Substitutions in a nanobody directed against a Pseudomonadota nucleotidyltransferase

The site on this nucleotidyltransferase from Pseudomonadota poses a problem of mixed chemistry. Two helices and a loop set acidic and basic side chains close together, with small nonpolar patches between them. A binder must accommodate both kinds of charge while making up for the water it displaces from polar groups. All structures and changes in binding described here are computed, not measured.

Target sequence: MAQQERFLLALQHFDKALARLHEVLAEPTETAIVRDALIQRFEFTFEAAWKAAYRWLRARGNDVDEEAAAVIPEAFARRLIADEKGWGDMRRFRNKTSHTYDEALAMQVAAFVRQDSVRLFEALLATLRERSA

Starting nanobody (VHH) sequence: QVQLVESGGGSAQPGGSLRLSCAVSGSISNLKQVGWFRQAPGKQRELVARITVVDDYTNYADSVKGRFTISRDNGWNTVYLQSNSLKPEDSAVYYCNVVSFDPASQTVNNYWGQGTQVTVSS

Numbering is sequential along each chain and follows no antibody scheme. In the starting model, the binder's CDR1 and CDR2 loops lie along the target helix bearing Asp15 to Glu23, CDR3 meets target Val118, Arg119 and Glu122, and the framework touches target Pro28 and Thr29. Each round applies script-chosen substitutions to the best design so far, called the parent. Residues belong to the binder unless identified as the target's.

Round 1. D55R replaces a CDR2 aspartate that rests against target Lys16 and forms a salt bridge with target Arg20. Next to the parent, the variant is predicted to bind far worse. It has no reliable modelled placement, so its contacts are unknown. Reversing the charge probably turns an attraction to these basic side chains into repulsion. Asp55 stays.

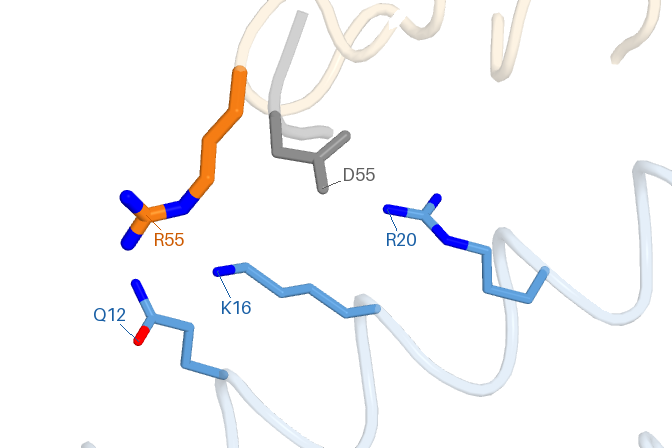
D55R laid onto the parent's pose near target Gln12, Lys16 and Arg20, with the old side chain gray, the new one orange and target residues blue. These views use one predicted model apiece and draw its polar contacts as dashes; some don't hold up in repeat predictions, and the text doesn't count them.

Round 2. Y57R changes a CDR2 tyrosine that lies against target Arg20. The substitution leaves the nanobody a stronger predicted binder. Arg57 also lies against target Arg20, bringing like charges close together. Guanidinium groups can stack despite their charge, which may make the pairing tolerable, but the contacts do not explain the gain. This variant becomes the parent.

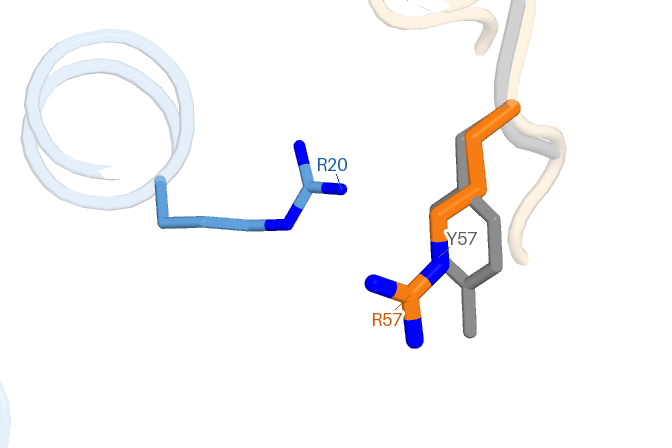
Y57R beside target Arg20.

Round 3. N30Y+R57W alters Asn30 in CDR1, which has no persistent target contact, and Arg57, which touches target Arg20. This form is expected to grip the target far less tightly. Tyr30 reaches target Ala126, and Trp57 covers target Arg20 and Glu23. Other contacts shift: Lys32 leaves target His22 and pairs with target Asp15, while Phe101 trades target Arg119 for Ala123. The added aromatic bulk may displace the loops, although neither substitution can be blamed alone. Neither is kept.

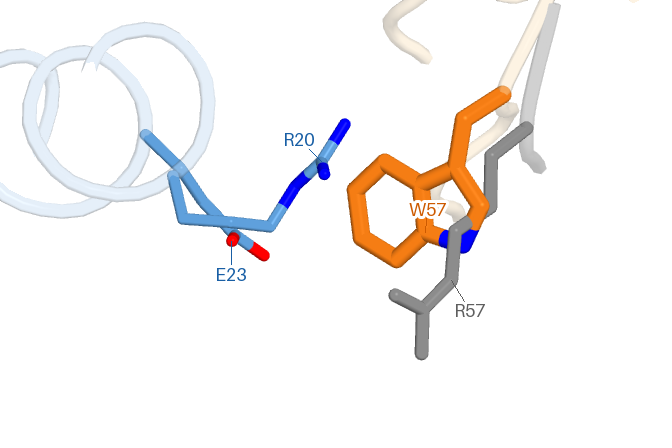
R57W with target Arg20 and Glu23.

Round 4. Q33N+P103R shortens Gln33 in CDR1, which leans on target Glu23, and replaces Pro103 in CDR3, which makes no lasting contact. Carrying both, the binder forms a modelled interaction stronger than the parent's. Asn33 hydrogen-bonds to the backbone of target His22, and Arg103 forms a salt bridge with target Glu130. Phe37 and Val99 now reach target Ala26, and Phe101 meets target Val118. The shorter amide may allow a closer approach and the new charge pair may help, but their contributions cannot be separated. Both pass into the new parent.

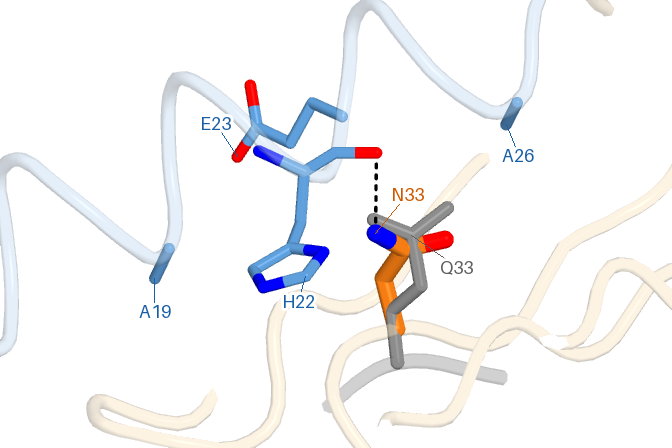
Q33N among target Ala19, His22, Glu23 and Ala26.

Round 5. Q106I replaces a CDR3 glutamine lying against target Arg119. The predicted effect on affinity is strongly detrimental. Ile106 still touches that arginine, but Asn33 loses its backbone hydrogen bond and Val108 parts from target Leu25 and Val118. A branched, nonpolar residue may alter the loop's conformation, with consequences well beyond its own contact. Gln106 is retained.

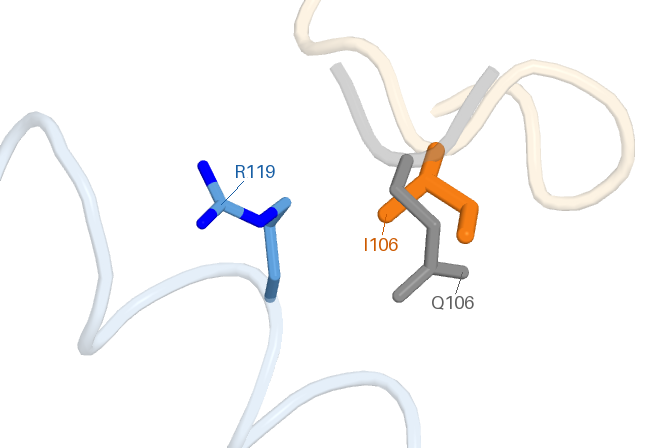
Q106I next to target Arg119.

Round 6. V108I enlarges a CDR3 valine seated on target Leu25 and Val118. Compared with the parent, the variant is computed to bind far worse. Ile108 keeps target Val118 but touches target His22 in place of Leu25. The hydrogen bonds from Asn33 and Asn110 to the target backbone disappear, as does the contact of Val54 with target Ala19. The fit seems close enough that even one extra carbon unsettles it. Val108 stays.

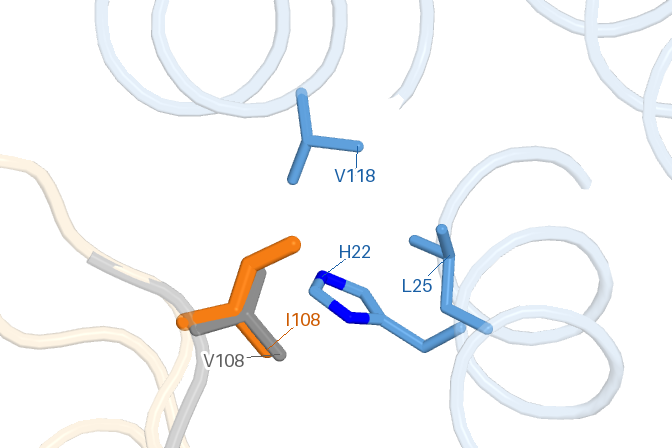
V108I with target His22, Leu25 and Val118.

Round 7. N33H+V54I changes Asn33, bonded to the backbone of target His22, and Val54 in CDR2, which sits against target Asp15, Lys16 and Ala19. The pair leaves the nanobody a much weaker predicted binder. His33 preserves the hydrogen bond and presses against target His22 and Glu23, whereas Ile54 loses target Ala19. Phe37 and Val99 lose target Ala26, and Val108 loses target Leu25. Either larger side chain could be holding the binder away from these nonpolar patches. The parent is unchanged.

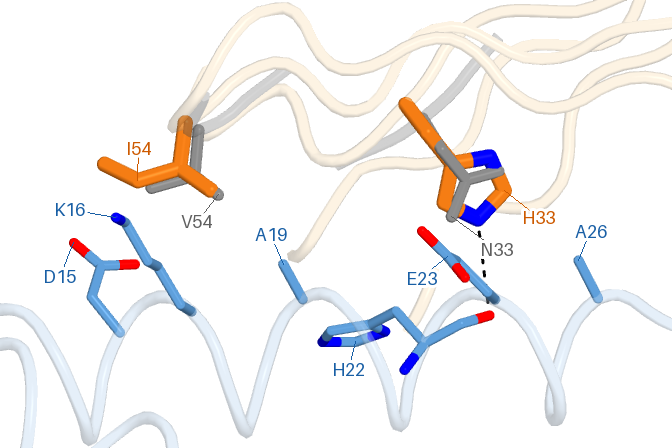
N33H+V54I along target Asp15, Lys16, Ala19, His22, Glu23 and Ala26.

Round 8. K32R exchanges a CDR1 lysine that touches target His22 and forms a salt bridge with target Glu122. The K32R form is predicted to grip the target about as tightly as the parent. Arg32 keeps both interactions and adds a salt bridge to target Asp15, but also approaches the positive charge of target Arg129. The added attraction and repulsion may roughly cancel. Lys32 is carried forward.

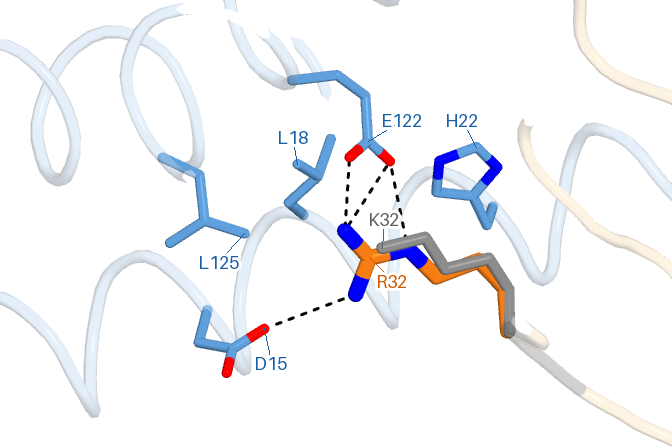
K32R amid target Asp15, Leu18, His22, Glu122 and Leu125.

Round 9. N33H+V99F replaces Asn33, the partner of the target His22 backbone, and Val99 in CDR3, which touches target Ala26. With this pair, the binder forms a computed interaction far weaker than the parent's. It adopts a different pose, with His33 on target Tyr101 and Phe99 on target Asp36, Ala37 and Gln40. The original interface may not accommodate these rings together, though their separate effects are unresolved. Both are discarded.

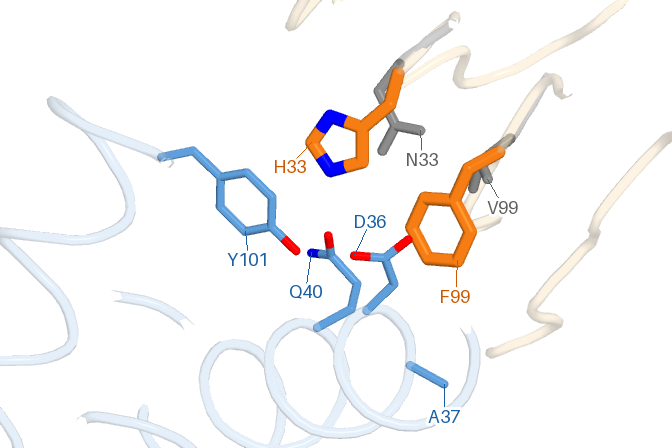
N33H+V99F with target Asp36, Ala37, Gln40 and Tyr101, the parent laid onto the new pose.

Round 10. V108E puts a carboxylate where valine contacts target Leu25 and Val118. The expected effect on affinity is detrimental. The binder docks differently, and Glu108 finds no consistent partner. Burying a charge against a nonpolar patch would be costly, and together with round 6 this suggests a need for a side chain that is both small and hydrophobic. The parent keeps Val108.

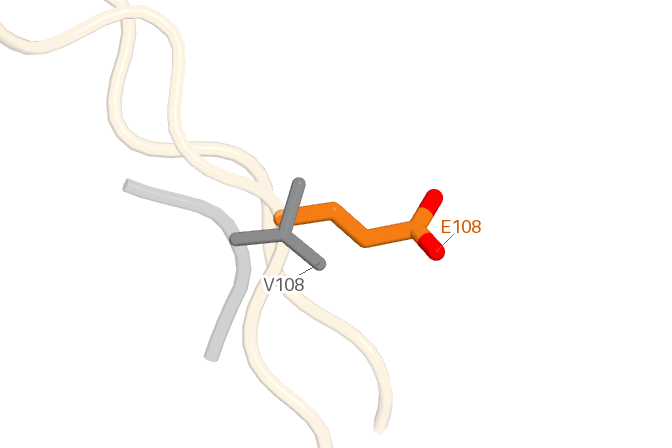
V108E with the parent laid onto the new pose and no target residue near enough to draw.

Round 11. R50E reverses the charge of a CDR2 arginine that lies along target Glu23 and hydrogen-bonds to its backbone. Relative to the parent, the variant is predicted to bind far worse. No dependable arrangement of the complex emerges. A glutamate side chain cannot donate that hydrogen bond and would probably be repelled by target Glu23 and Glu27. Arg50 remains.

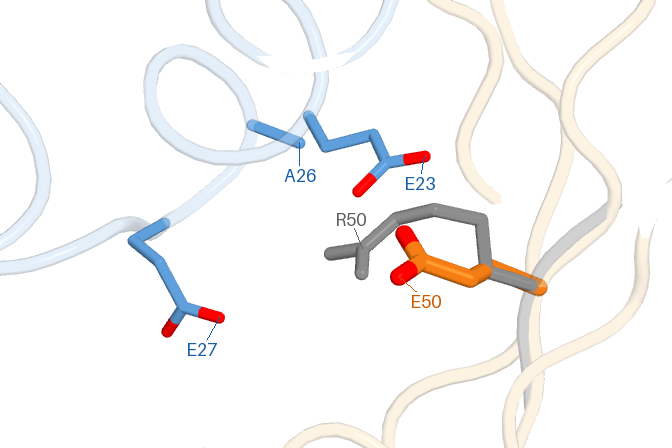
R50E laid onto the parent's pose beside target Glu23, Ala26 and Glu27.

Round 12. N110D changes a CDR3 asparagine that hydrogen-bonds to the backbone of target Leu25. It leaves the nanobody a far weaker binder in the prediction, and its position on the target becomes uncertain. Aspartate has nearly the same shape as asparagine but lacks the amide donor. If the partner is the backbone carbonyl, a hydrogen bond would give way to an unfavorable meeting of oxygens. Asn110 is kept.

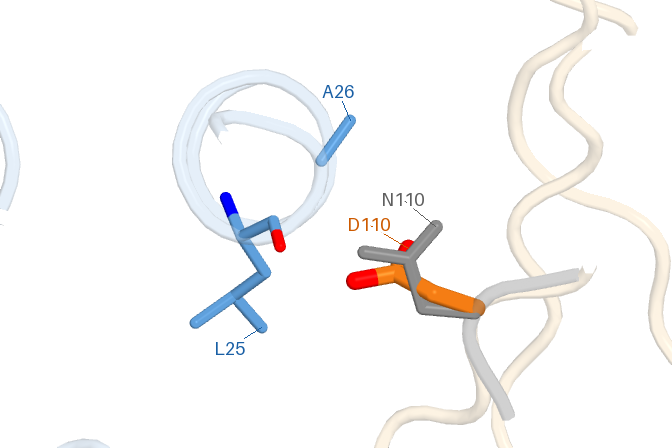
N110D laid onto the parent's pose near target Leu25 and Ala26.

Round 13. N33R introduces a long, charged side chain where asparagine bonds to the backbone of target His22. This form is expected to hold the target far less tightly. It cannot be placed with confidence. Arginine probably needs more room than the helix surface allows, a reading consistent with the histidine variants and with the earlier shortening from glutamine. Asn33 stays.

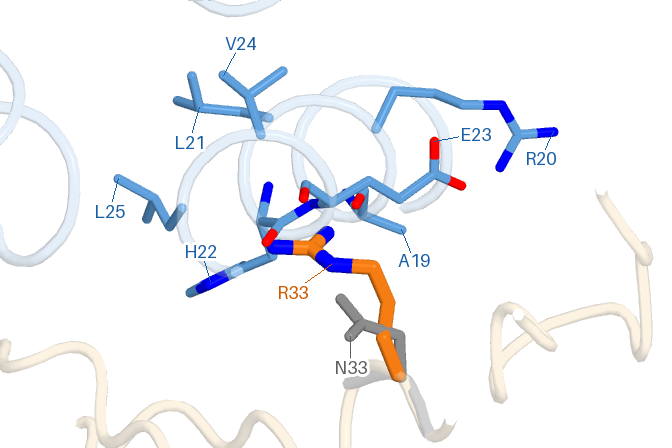
N33R laid onto the parent's pose against target residues Ala19 through Leu25.

Round 14. N97Y enlarges an asparagine at the base of CDR3 that only grazes target Ala26. Carrying N97Y, the binder forms a modelled interaction weaker than the parent's. Tyr97 settles against target Ala26, but Phe37 loses that contact, Asn33 loses its backbone hydrogen bond, and Val54 leaves target Ala19. Although Asn33 now touches target Glu23 and Asp55 touches target Lys16, the ring appears to disrupt more than it contributes. Asn97 is retained.

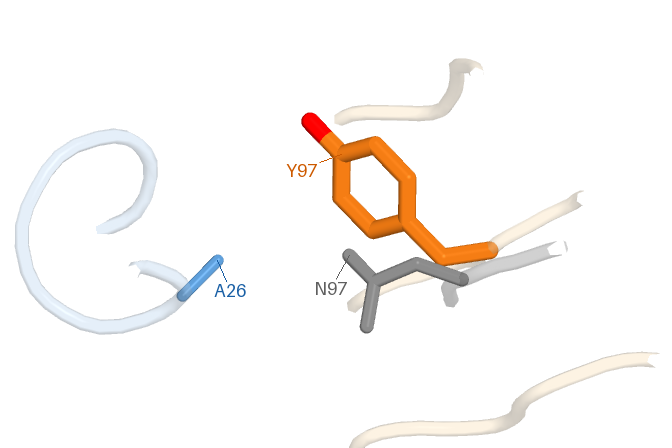
N97Y beside target Ala26.

Round 15. Q106Y places an aromatic ring where glutamine meets target Arg119. The computed effect on affinity is strongly detrimental. The model gives no trustworthy pose, so contacts cannot explain the loss. Since isoleucine also fares poorly here, the loop may depend on a flexible, polar side chain. The parent stands.

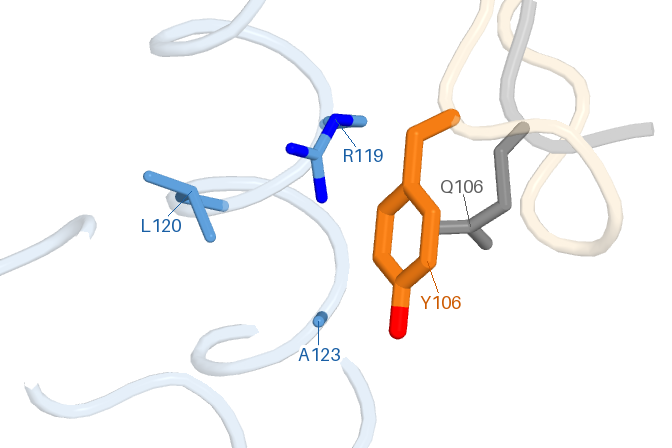
Q106Y laid onto the parent's pose near target Arg119, Leu120 and Ala123.

Round 16. V99H replaces the CDR3 valine that touches target Ala26. Next to the parent, the variant is predicted to bind better. His99 keeps that contact, extends over target His22 and Leu25, and hydrogen-bonds to target His22. Phe37 gives up target Ala26 and Val108 gives up target Leu25, but the imidazole seems to more than compensate by combining close packing with a polar bond that valine and phenylalanine cannot offer. This variant becomes the parent.

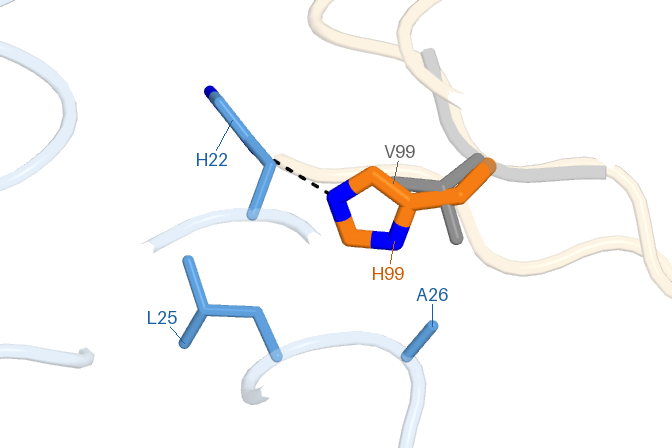
V99H with target His22, Leu25 and Ala26.

Round 17. H99M exchanges the histidine that bonds to target His22 and covers target Leu25 and Ala26 for a flexible thioether. It leaves the nanobody a much weaker predicted binder. The pose changes, placing Met99 against target Asp36 and Gln40. The phenylalanine variant in round 9 also reaches that surface, suggesting that hydrophobic bulk cannot stand in for the shape and hydrogen bonding of histidine. His99 is kept.

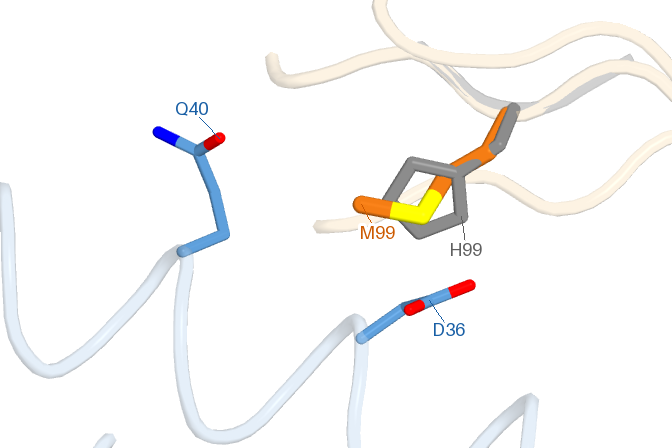
H99M with target Asp36 and Gln40, the parent laid onto the new pose.

The best design overall comes from round 16. It carries Q33N+Y57R+V99H+P103R, has a confidently modelled interface and is predicted to bind far better than the starting nanobody.

Final sequence: QVQLVESGGGSAQPGGSLRLSCAVSGSISNLKNVGWFRQAPGKQRELVARITVVDDRTNYADSVKGRFTISRDNGWNTVYLQSNSLKPEDSAVYYCNVHSFDRASQTVNNYWGQGTQVTVSS

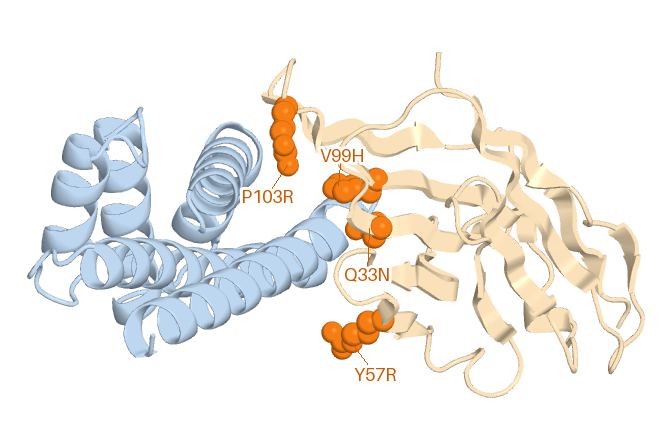
The whole final complex, with the target pale blue, the binder pale orange and side chains that differ from the start as orange spheres.

The predictions favor compact hydrogen-bonding side chains at the center of this site: Asn33 and His99 for target His22, and Asn110 for the backbone of target Leu25. Around them, they favor matched charges, with lysine or arginine at position 32 facing target Glu122, Arg50 facing target Glu23 and Glu27, and Asp55 facing target Arg20. Small hydrophobic residues appear to suit positions 54 and 108. Phe101 covers target Val118, Arg119 and Glu122, and framework Phe37, Arg45 and Trp112 meet target Pro28, although these positions are untested.

Arg57 and Gln106 are also favored, for reasons the contacts leave unclear. The value of Arg103 is less certain: it is never tested alone, and in the final model it lies near target Arg129 without its earlier salt bridge. The predictions argue against reversing the charge at 50 or 55, placing an acid at 108 or 110, using a large nonpolar residue at 99, and adding bulk at 33, 97 or 108. They favor a new contact when the existing hydrogen bonds to the target backbone survive alongside it.